Biochemist: The surface in question is a mostly helical patch on a bacterial DUF4286 family protein, with charged, polar and hydrophobic side chains mixed together. The binder is an antibody Fv.

The target reads: MIINTTFHVAYEVEPDFKKWILNTYIPYANVDCGLSDPLFMRILADMEGGTGYAVQLKSASVEATEQWLECQQPVKLAEMSSIWADKVMYFTTIMEEVAP

The starting Fv reads: VH: EVKLHQSGAELVNPGASVKISCKAPGYTFNLYFMEWVKQRPGHGLEWIGEIDIGEGDTNYNEKFKDKATFTADTSSNTAYMQLSSLTSDDSAVYYCAKFPTSYWGQGTTVTVSS VL: DIELTQSPSSMYASLGERVTITCKASQDIGKLLNWFQQKPGKSPKTLIYHANKLVDGVPSRFSGSGSGQDYSLIISSLEFEDMGIYYCLQDLGGIDTFGGGTKLELK

The two are predicted to dock like this:
């Protein structure tokens, strides 16, 4: 299963947010929570007032996905909100690979 | 546990250059934001700068912008810091790190001979 | 240019004492402050990130607090292995600054 979180990041906080994603969020998800194959992507579509980013993570099971969504991701998203408030908005989508 | 491995100690002449390597384990190296830190004997920590490994973007402490140059080789999972025009003030232990986690290199001692 | 003033520069404390180390920034840094411990001959180790978040594996006797310009590292009950030098680091705007350090020694 693939867990995709899209972030809309105000221009003035973008450098600090990018560093937080690379140095705090992704290592937490990958090393501490056991989610694999992290991708960090800039969304090239024009977004008003900021830049879009996506983080994709692979989950080994439904149980791991539920644990991330219910118990683990909220801890980090609360940290993010305490620093940047509404200057960073987010949305999470759960996806399944459709094999050729 | 993830650990950063740095190249060995260097003894160099004044005016020379050195290149310190920092090898990271794993396949997520392109997601690293690597930090470089200086510590002279008996002194505190000094931040030299950082590199976004994936995009190559760098930020340097103004004090070090003409002293240090950061590069990386994603095929070998290795970051580099080159120090140029060495003087005795450059004699120190140099660390690579990935903040805020405890991913620090073991340090590389550079000694600039008199 | 953000300066960090770390206090005290050195201190003695007894086992079991509550220890407080402070870090004052020259401007509001929005809780983008980290705390490190360095033992003699060793690389630094991260204790606290973003003012008050404890790194996994760090003992719960360590805590961080503060906002704006004023930040503190607290050791609730000092243990022998806590001896060393403590540093704060601010990370606002892509340019980092270390505090001057606090040497903590057994009384």
């Amino acid at each position: 299963m693939i867990i995709n979180t899209t972030f809309h990041v105000a221009y003035e906080v973008e450098p600090d947010f990018k560093k937080w994603i690379l140095n705090t969020y992704i290592p937490y998800a990958n090393v501490d929570c056991g989610l694999s194959d992290p991708l960090f992507m800039r969304i090239l579509a024009d977004m008003e007032g900021g830049t879009g980013y996506a983080v994709q993570l692979k989950s080994a099971s439904v149980e791991a996905t539920e644990q991330w969504l219910e118990c683990q991701q909220p801890v980090k998203l609360a940290e993010m909100s305490s620093i940047w408030a509404d200057k960073v908005m987010y949305f999470t989508t759960i996806m399944e690979e459709v094999a050729p | 546990e993830v650990k950063l491995h740095q190249s060995g100690a260097e003894l160099v002449n004044p005016g020379a250059s050195v290149k310190i390597s920092c090898k990271a384990p794993g396949y997520t190296f392109n997601l690293y934001f690597m930090e470089w830190v200086k510590q002279r004997p008996g002194h505190g920590l000094e931040w030299i700068g950082e590199i976004d490994i994936g995009e190559g973007d760098t930020n340097y402490n103004e004090k070090f912008k003409d002293k240090a140059t950061f590069t990386a080789d994603t095929s070998s999972n290795t970051a580099y810091m080159q120090l140029s025009s060495l003087t005795s003030d450059d004699s120190a232990v140099y660390y690579c790190a990935k903040f805020p986690t405890s991913y620090w290199g073991q340090g590389t001692t550079v000694t600039v001979s008199s | 240019d953000i300066e960090l003033t770390q206090s005290p520069s050195s201190m003695y404390a007894s086992l079991g004492e509550r220890v407080t180390i402070t870090c004052k920034a020259s401007q509001d840094i929005g809780k983008l402050l980290n705390w490190f411990q360095q033992k003699p001959g060793k690389s630094p180790k991260t204790l606290i990130y973003h003012a008050n978040k404890l790194v996994d594996g760090v003992p719960s006797r360590f805590s961080g607090s503060g906002s704006g310009q004023d930040y503190s590292l607290i050791i609730s009950s000092l243990e022998f292995e806590d001896m060393g030098i403590y540093y704060c680091l601010q990370d606002l705007g892509g340019i980092d600054t270390f505090g001057g350090g606090t040497k903590l020694e057994l009384k």

Structural biologist: Every structure and every shift in binding we discuss is computed, not measured. H: and L: mark heavy and light chain residues, numbered sequentially along each chain, and target residues have no prefix. Each step is compared with the reference, the best design so far.

Biochemist: The start has no reliable pose, so no old contacts can be assigned. Before I order L:L32H/L:D96S, is it predicted to hurt binding?

Structural biologist: Yes, predicted binding suffers. The pose remains uncertain, so no contacts explain why. We keep the start.

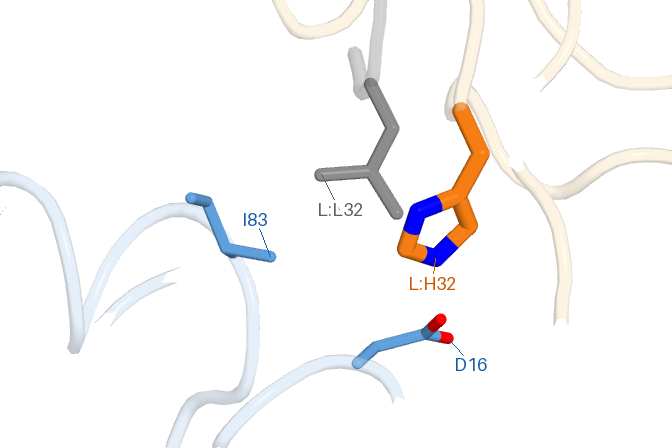
L:L32H near target D16 and I83, with the old side chain gray, the new one orange and target residues blue. Here and below, any dashes link polar atoms that lie close in one sampled model; some don't hold up in repeat predictions, and the text doesn't count them.

Biochemist: Is L:G30H, at a CDR-L1 glycine with no assignable contacts, a predicted improvement?

Structural biologist: No, it's on par. The model still cannot place the Fv with confidence, and the reference stays.

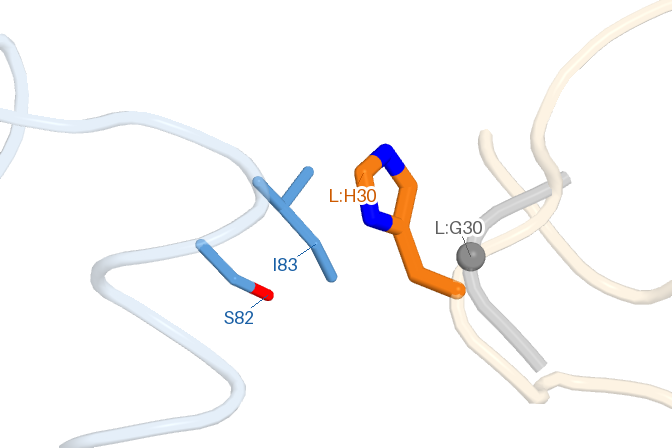
L:G30H near target S82 and I83, with the old binder laid onto the new pose.

Biochemist: L:L32H/L:G93T/L:G94T also changes residues with no known partners. If I skip it, do I miss a better predicted binder?

Structural biologist: Yes, it is predicted to bind better and becomes the reference. A defined pose appears. L:H32 packs against W20 and E79 and hydrogen-bonds to T24 and E79. In CDR-L3, L:T93 rests on D16 and L:T94 on P15 and D16, with backbone hydrogen bonds to K19 and D16 respectively. Threonines may stiffen a loop that glycines leave floppy, but no single edit can take the credit.

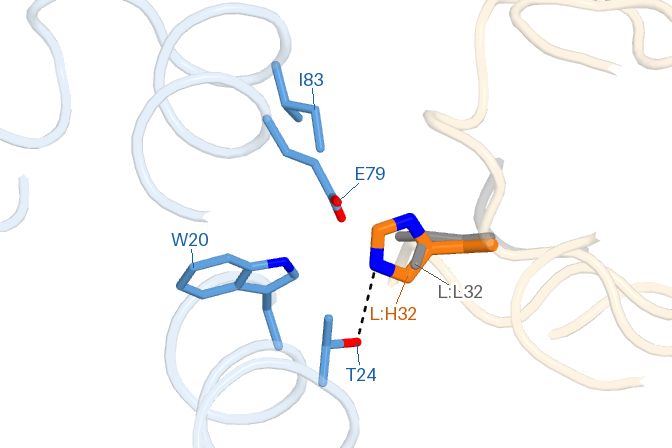
L:L32H near target W20, T24, E79 and I83, with the old binder laid onto the new pose.

Biochemist: In this pose L:G30 only grazes E79. I need to at least match the reference. Does L:G30H clear that bar?

Structural biologist: Yes, and the prediction far surpasses it, so we carry it forward. L:H30 hydrogen-bonds to S82 and packs against S82 and I83. L:H32 trades its W20 packing and T24 hydrogen bond for packing on T24. The ring reaches surface that glycine cannot, which probably pays off only once the neighboring residues establish a pose.

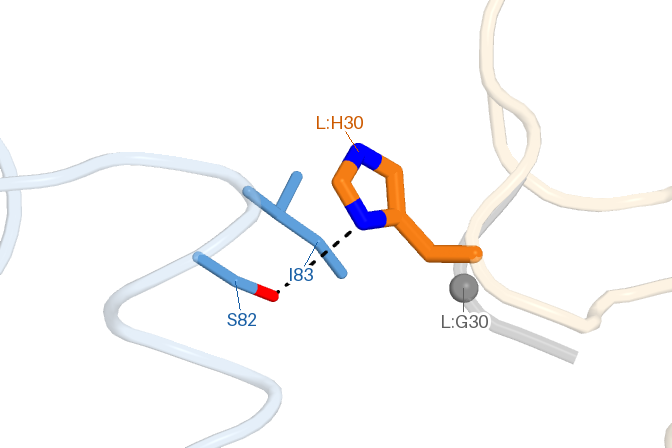
L:G30H beside target S82 and I83.

Biochemist: H:Y32 brushes L22, H:E55 forms salt bridges with K18 and R42, and L:D91 brushes K19. What is the expected affinity change for H:Y32E/H:E55Q/L:D91L?

Structural biologist: None to speak of, so the reference stands. H:E32 and H:Q55 hold no steady contacts, and L:L91 just skims K19 and N23. Hydrogen bonds gained from L:H32 to T24 and L:H50 to K76 may offset the lost bridges, or those bridges may be worth little.

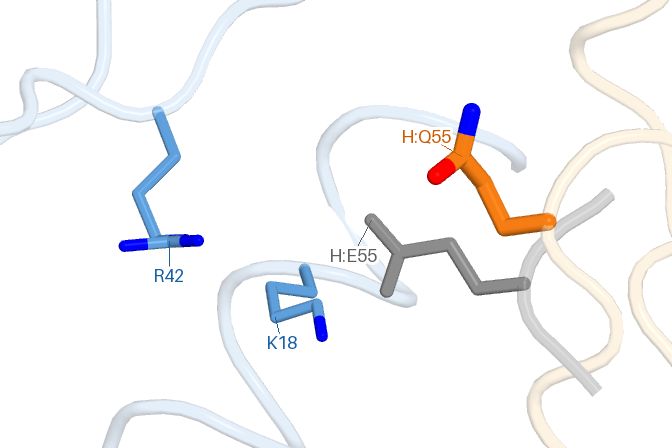
H:E55Q beside target K18 and R42.

Biochemist: L:T93 has a backbone hydrogen bond to K19. Should I expect L:T93S to hurt?

Structural biologist: Yes, predicted binding weakens, and threonine stays. Serine keeps that bond, so the contacts don't explain the loss. Threonine's extra methyl may help shape the loop.

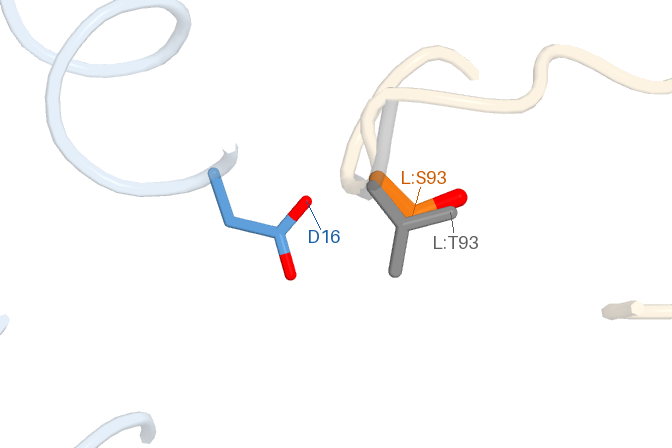
L:T93S beside target D16.

Biochemist: Back to H:Y32 and its light touch on L22. Does H:Y32I improve on the reference?

Structural biologist: No, it is predicted to be level, and we leave it out. Isoleucine finds no lasting contact, which suggests this position contributes little.

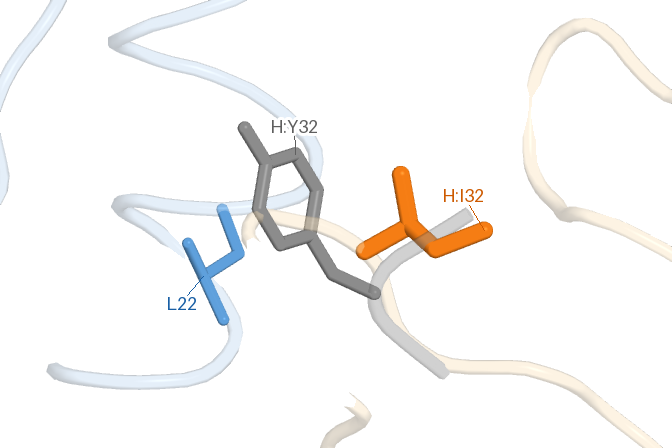
H:Y32I beside target L22.

Biochemist: H:F99 grazes N23, and L:D96 forms a salt bridge with K19. Would dropping H:F99I/L:D96L from the panel cost me a better binder?

Structural biologist: No, drop it; predicted binding declines. H:I99 still grazes N23 and H:Y32 gains packing on N23 and P27, but L:L96 hardly reaches K19. Taking a polar partner from that lysine is a plausible cause, though the edits aren't separated.

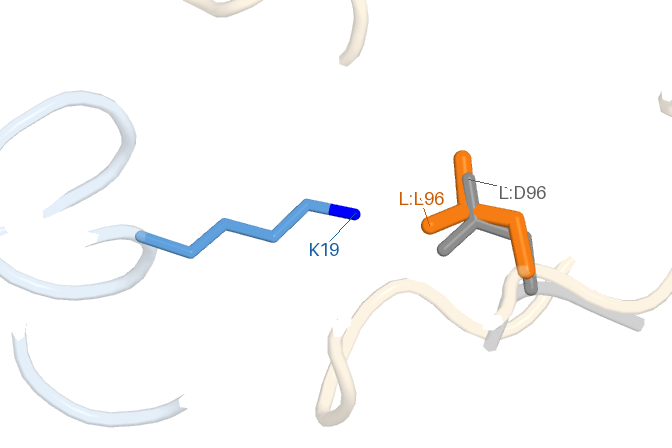
L:D96L beside target K19.

Biochemist: In CDR-H3, H:P100 packs against N23, while H:T101 has no steady contact. Does H:P100S/H:T101N at least equal the reference?

Structural biologist: Yes, it is predicted to exceed it and takes its place. Neither new residue holds a target contact. However, L:H32 now packs on W20 and E79 and hydrogen-bonds to T24 instead of packing on it. The benefit looks indirect, perhaps from a changed heavy loop letting the light chain settle.

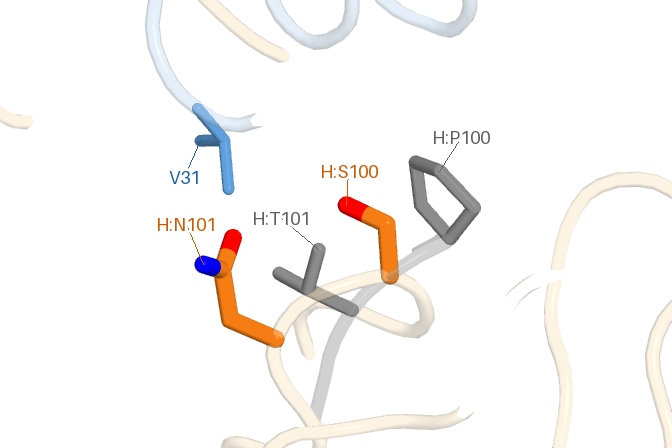
H:P100S/H:T101N near target V31, with the old binder laid onto the new pose.

Biochemist: H:D52 skims L22. L:T94 packs on P15 and D16, with a backbone hydrogen bond to D16. How is affinity expected to change with H:D52R/L:T94E?

Structural biologist: A predicted decrease, so neither is kept. H:R52 packs on L22, and L:E94 keeps P15 and makes backbone bonds to D16 and K19, but its negative charge sits close to D16. That repulsion may contribute, as may lost contacts from H:F33 to K19, H:E55 to R42 and L:H32 to E79.

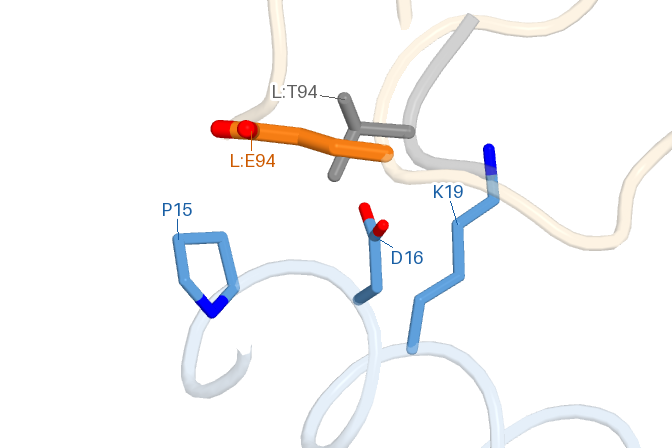
L:T94E beside target P15, D16 and K19.

Biochemist: H:D57 bridges to K18, L:H50 hydrogen-bonds to K76 and E79, and L:D91 grazes K19 and N23. Before I order H:D57W/L:H50K/L:D91E, does it harm binding?

Structural biologist: No, it's essentially neutral in the prediction, and the reference holds. H:W57 lies across P15, K18, K19 and L22, L:K50 packs on T24, and L:E91 remains marginal. The added packing may simply balance the polar bonds given up.

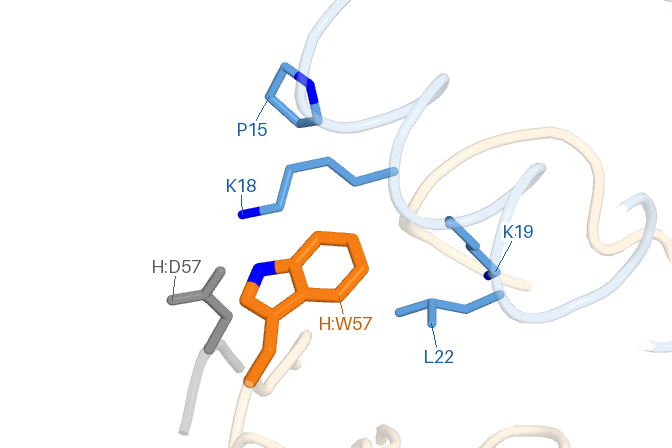
H:D57W beside target P15, K18, K19 and L22.

Biochemist: L:I95 lightly touches K19, and L:D96 has its salt bridge there. Is L:I95V/L:D96S an improvement?

Structural biologist: Yes, a predicted improvement, and it is the new reference. L:V95 still grazes K19, L:S96 hydrogen-bonds to it, and L:T93 gains packing on D16. Smaller side chains may let the loop sit closer. Serine was also part of the first step, which fared worse, so its value may depend on its neighbors.

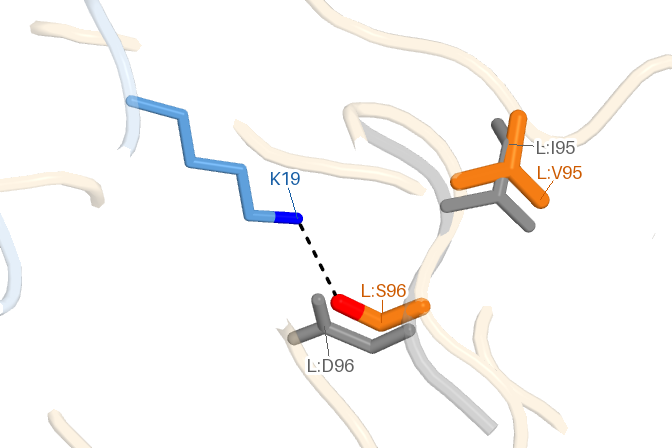
L:I95V/L:D96S beside target K19.

Biochemist: L:H32 packs on W20 and E79 and hydrogen-bonds to T24 and E79, while L:V95 grazes K19. Do I miss a better binder by skipping L:H32I/L:V95I?

Structural biologist: No, predicted binding falls sharply, so skip it. L:I32 retains only packing on E79, and L:I95 grazes K19 as before. The L:H50 bond to E79 and the L:K53 bridge to D32 also go, and new L:D91 bonds to K19 and N23 don't compensate. I suspect mainly the lost histidine, since isoleucine's side chain cannot hydrogen-bond, but both positions change.

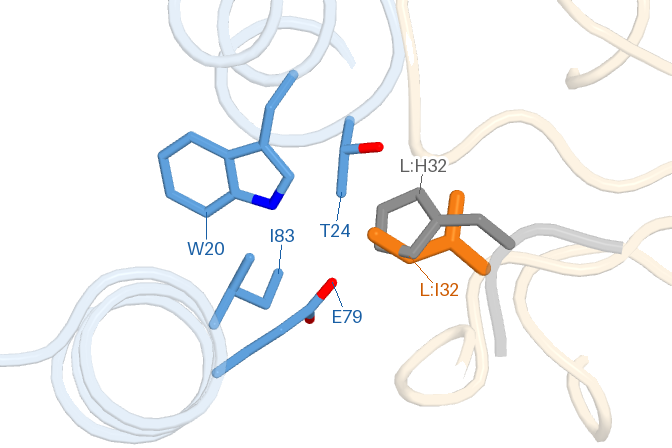
L:H32I beside target W20, T24, E79 and I83.

Biochemist: Neither L:K31 nor L:N52 steadily contacts the target. Is L:K31N/L:N52D at least as good as the reference?

Structural biologist: Yes, it is predicted to match it, but doesn't replace it. The new residues stay out of contact too, which probably explains why the charge change matters so little.

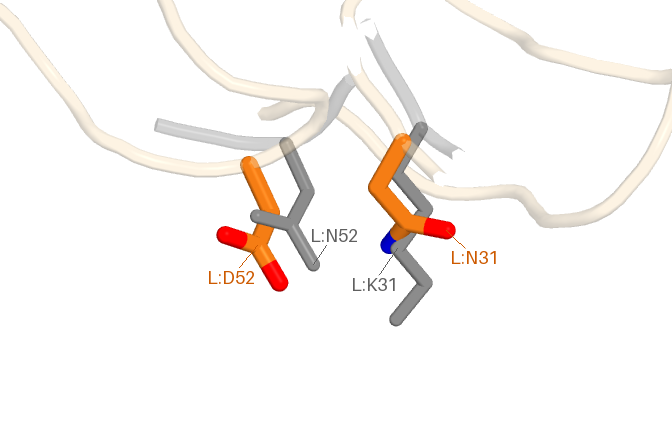
L:K31N/L:N52D, with no target residue close enough to draw.

Biochemist: L:S96 hydrogen-bonds to K19. What affinity change is expected from L:S96E?

Structural biologist: A large predicted decrease, so serine stays. Glutamate packs against K19 and forms a salt bridge, so the contacts alone don't account for it. Since the shorter aspartate is workable here, the longer side chain may crowd the site or be costly to strip of water.

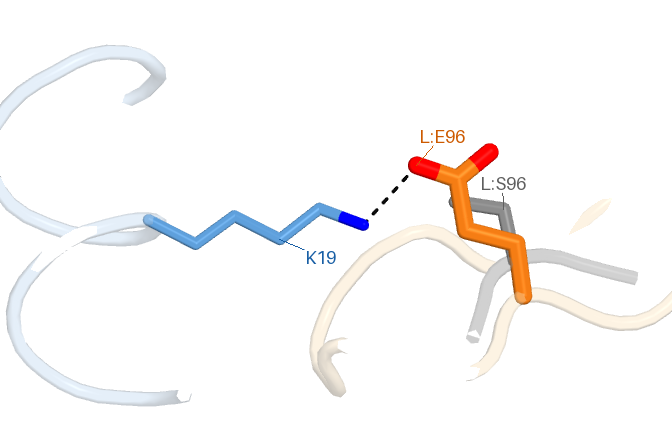
L:S96E beside target K19.

Biochemist: H:Y32 has no steady contact in this reference. Would H:Y32F be expected to hurt?

Structural biologist: No, it computes as neutral, and tyrosine stays. Phenylalanine also makes no lasting contact, consistent with a tolerant position at the edge of the interface.

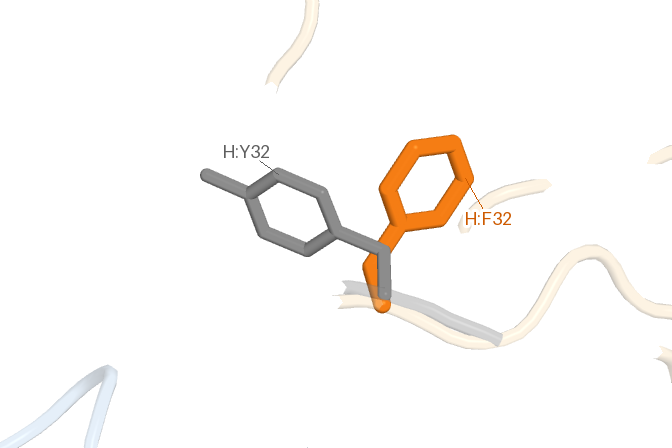
H:Y32F, with no target residue close enough to draw.

Biochemist: Which design comes out best overall?

Structural biologist: The one carrying H:P100S/H:T101N and L:G30H/L:L32H/L:G93T/L:G94T/L:I95V/L:D96S. It has a confidently modelled interface and is predicted to bind far better than the start.

Its sequence reads: VH: EVKLHQSGAELVNPGASVKISCKAPGYTFNLYFMEWVKQRPGHGLEWIGEIDIGEGDTNYNEKFKDKATFTADTSSNTAYMQLSSLTSDDSAVYYCAKFSNSYWGQGTTVTVSS VL: DIELTQSPSSMYASLGERVTITCKASQDIHKHLNWFQQKPGKSPKTLIYHANKLVDGVPSRFSGSGSGQDYSLIISSLEFEDMGIYYCLQDLTTVSTFGGGTKLELK

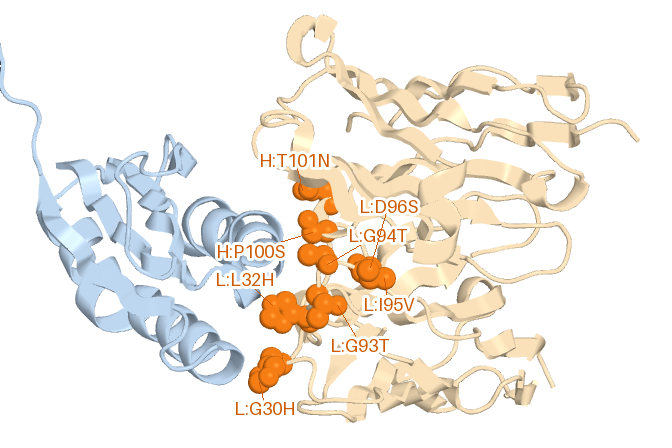
The whole final complex, with the target pale blue, the binder pale orange and side chains that differ from the start as orange spheres.

Biochemist: So what does this target want from a binder?

Structural biologist: The predictions favor rings that can both pack and hydrogen-bond in CDR-L1: L:H30 against S82 and I83, and L:H32 among W20, T24 and E79. In CDR-L3 they favor compact residues, with L:T93 and L:T94 along P15, D16 and K19, and a short polar side chain such as L:S96 meeting K19.

Around these, L:L92 covers I83, L:H50 bonds to E79, and H:L31 and H:F33 give hydrophobic cover to L22. Salt bridges join H:E50 to K19, H:D57 to K18 and L:K53 to D32, though no edit tests these alone. H:Y32, L:K31 and L:N52 appear tolerant of change.

The predictions argue against trimming L:T93 to serine or lengthening L:S96 to glutamate. Less certainly, because those edits come in pairs, they disfavor an aliphatic replacement for L:H32, leucine in place of a polar partner for K19, and an acid beside D16. Here, fit seems to count for more than an extra salt bridge.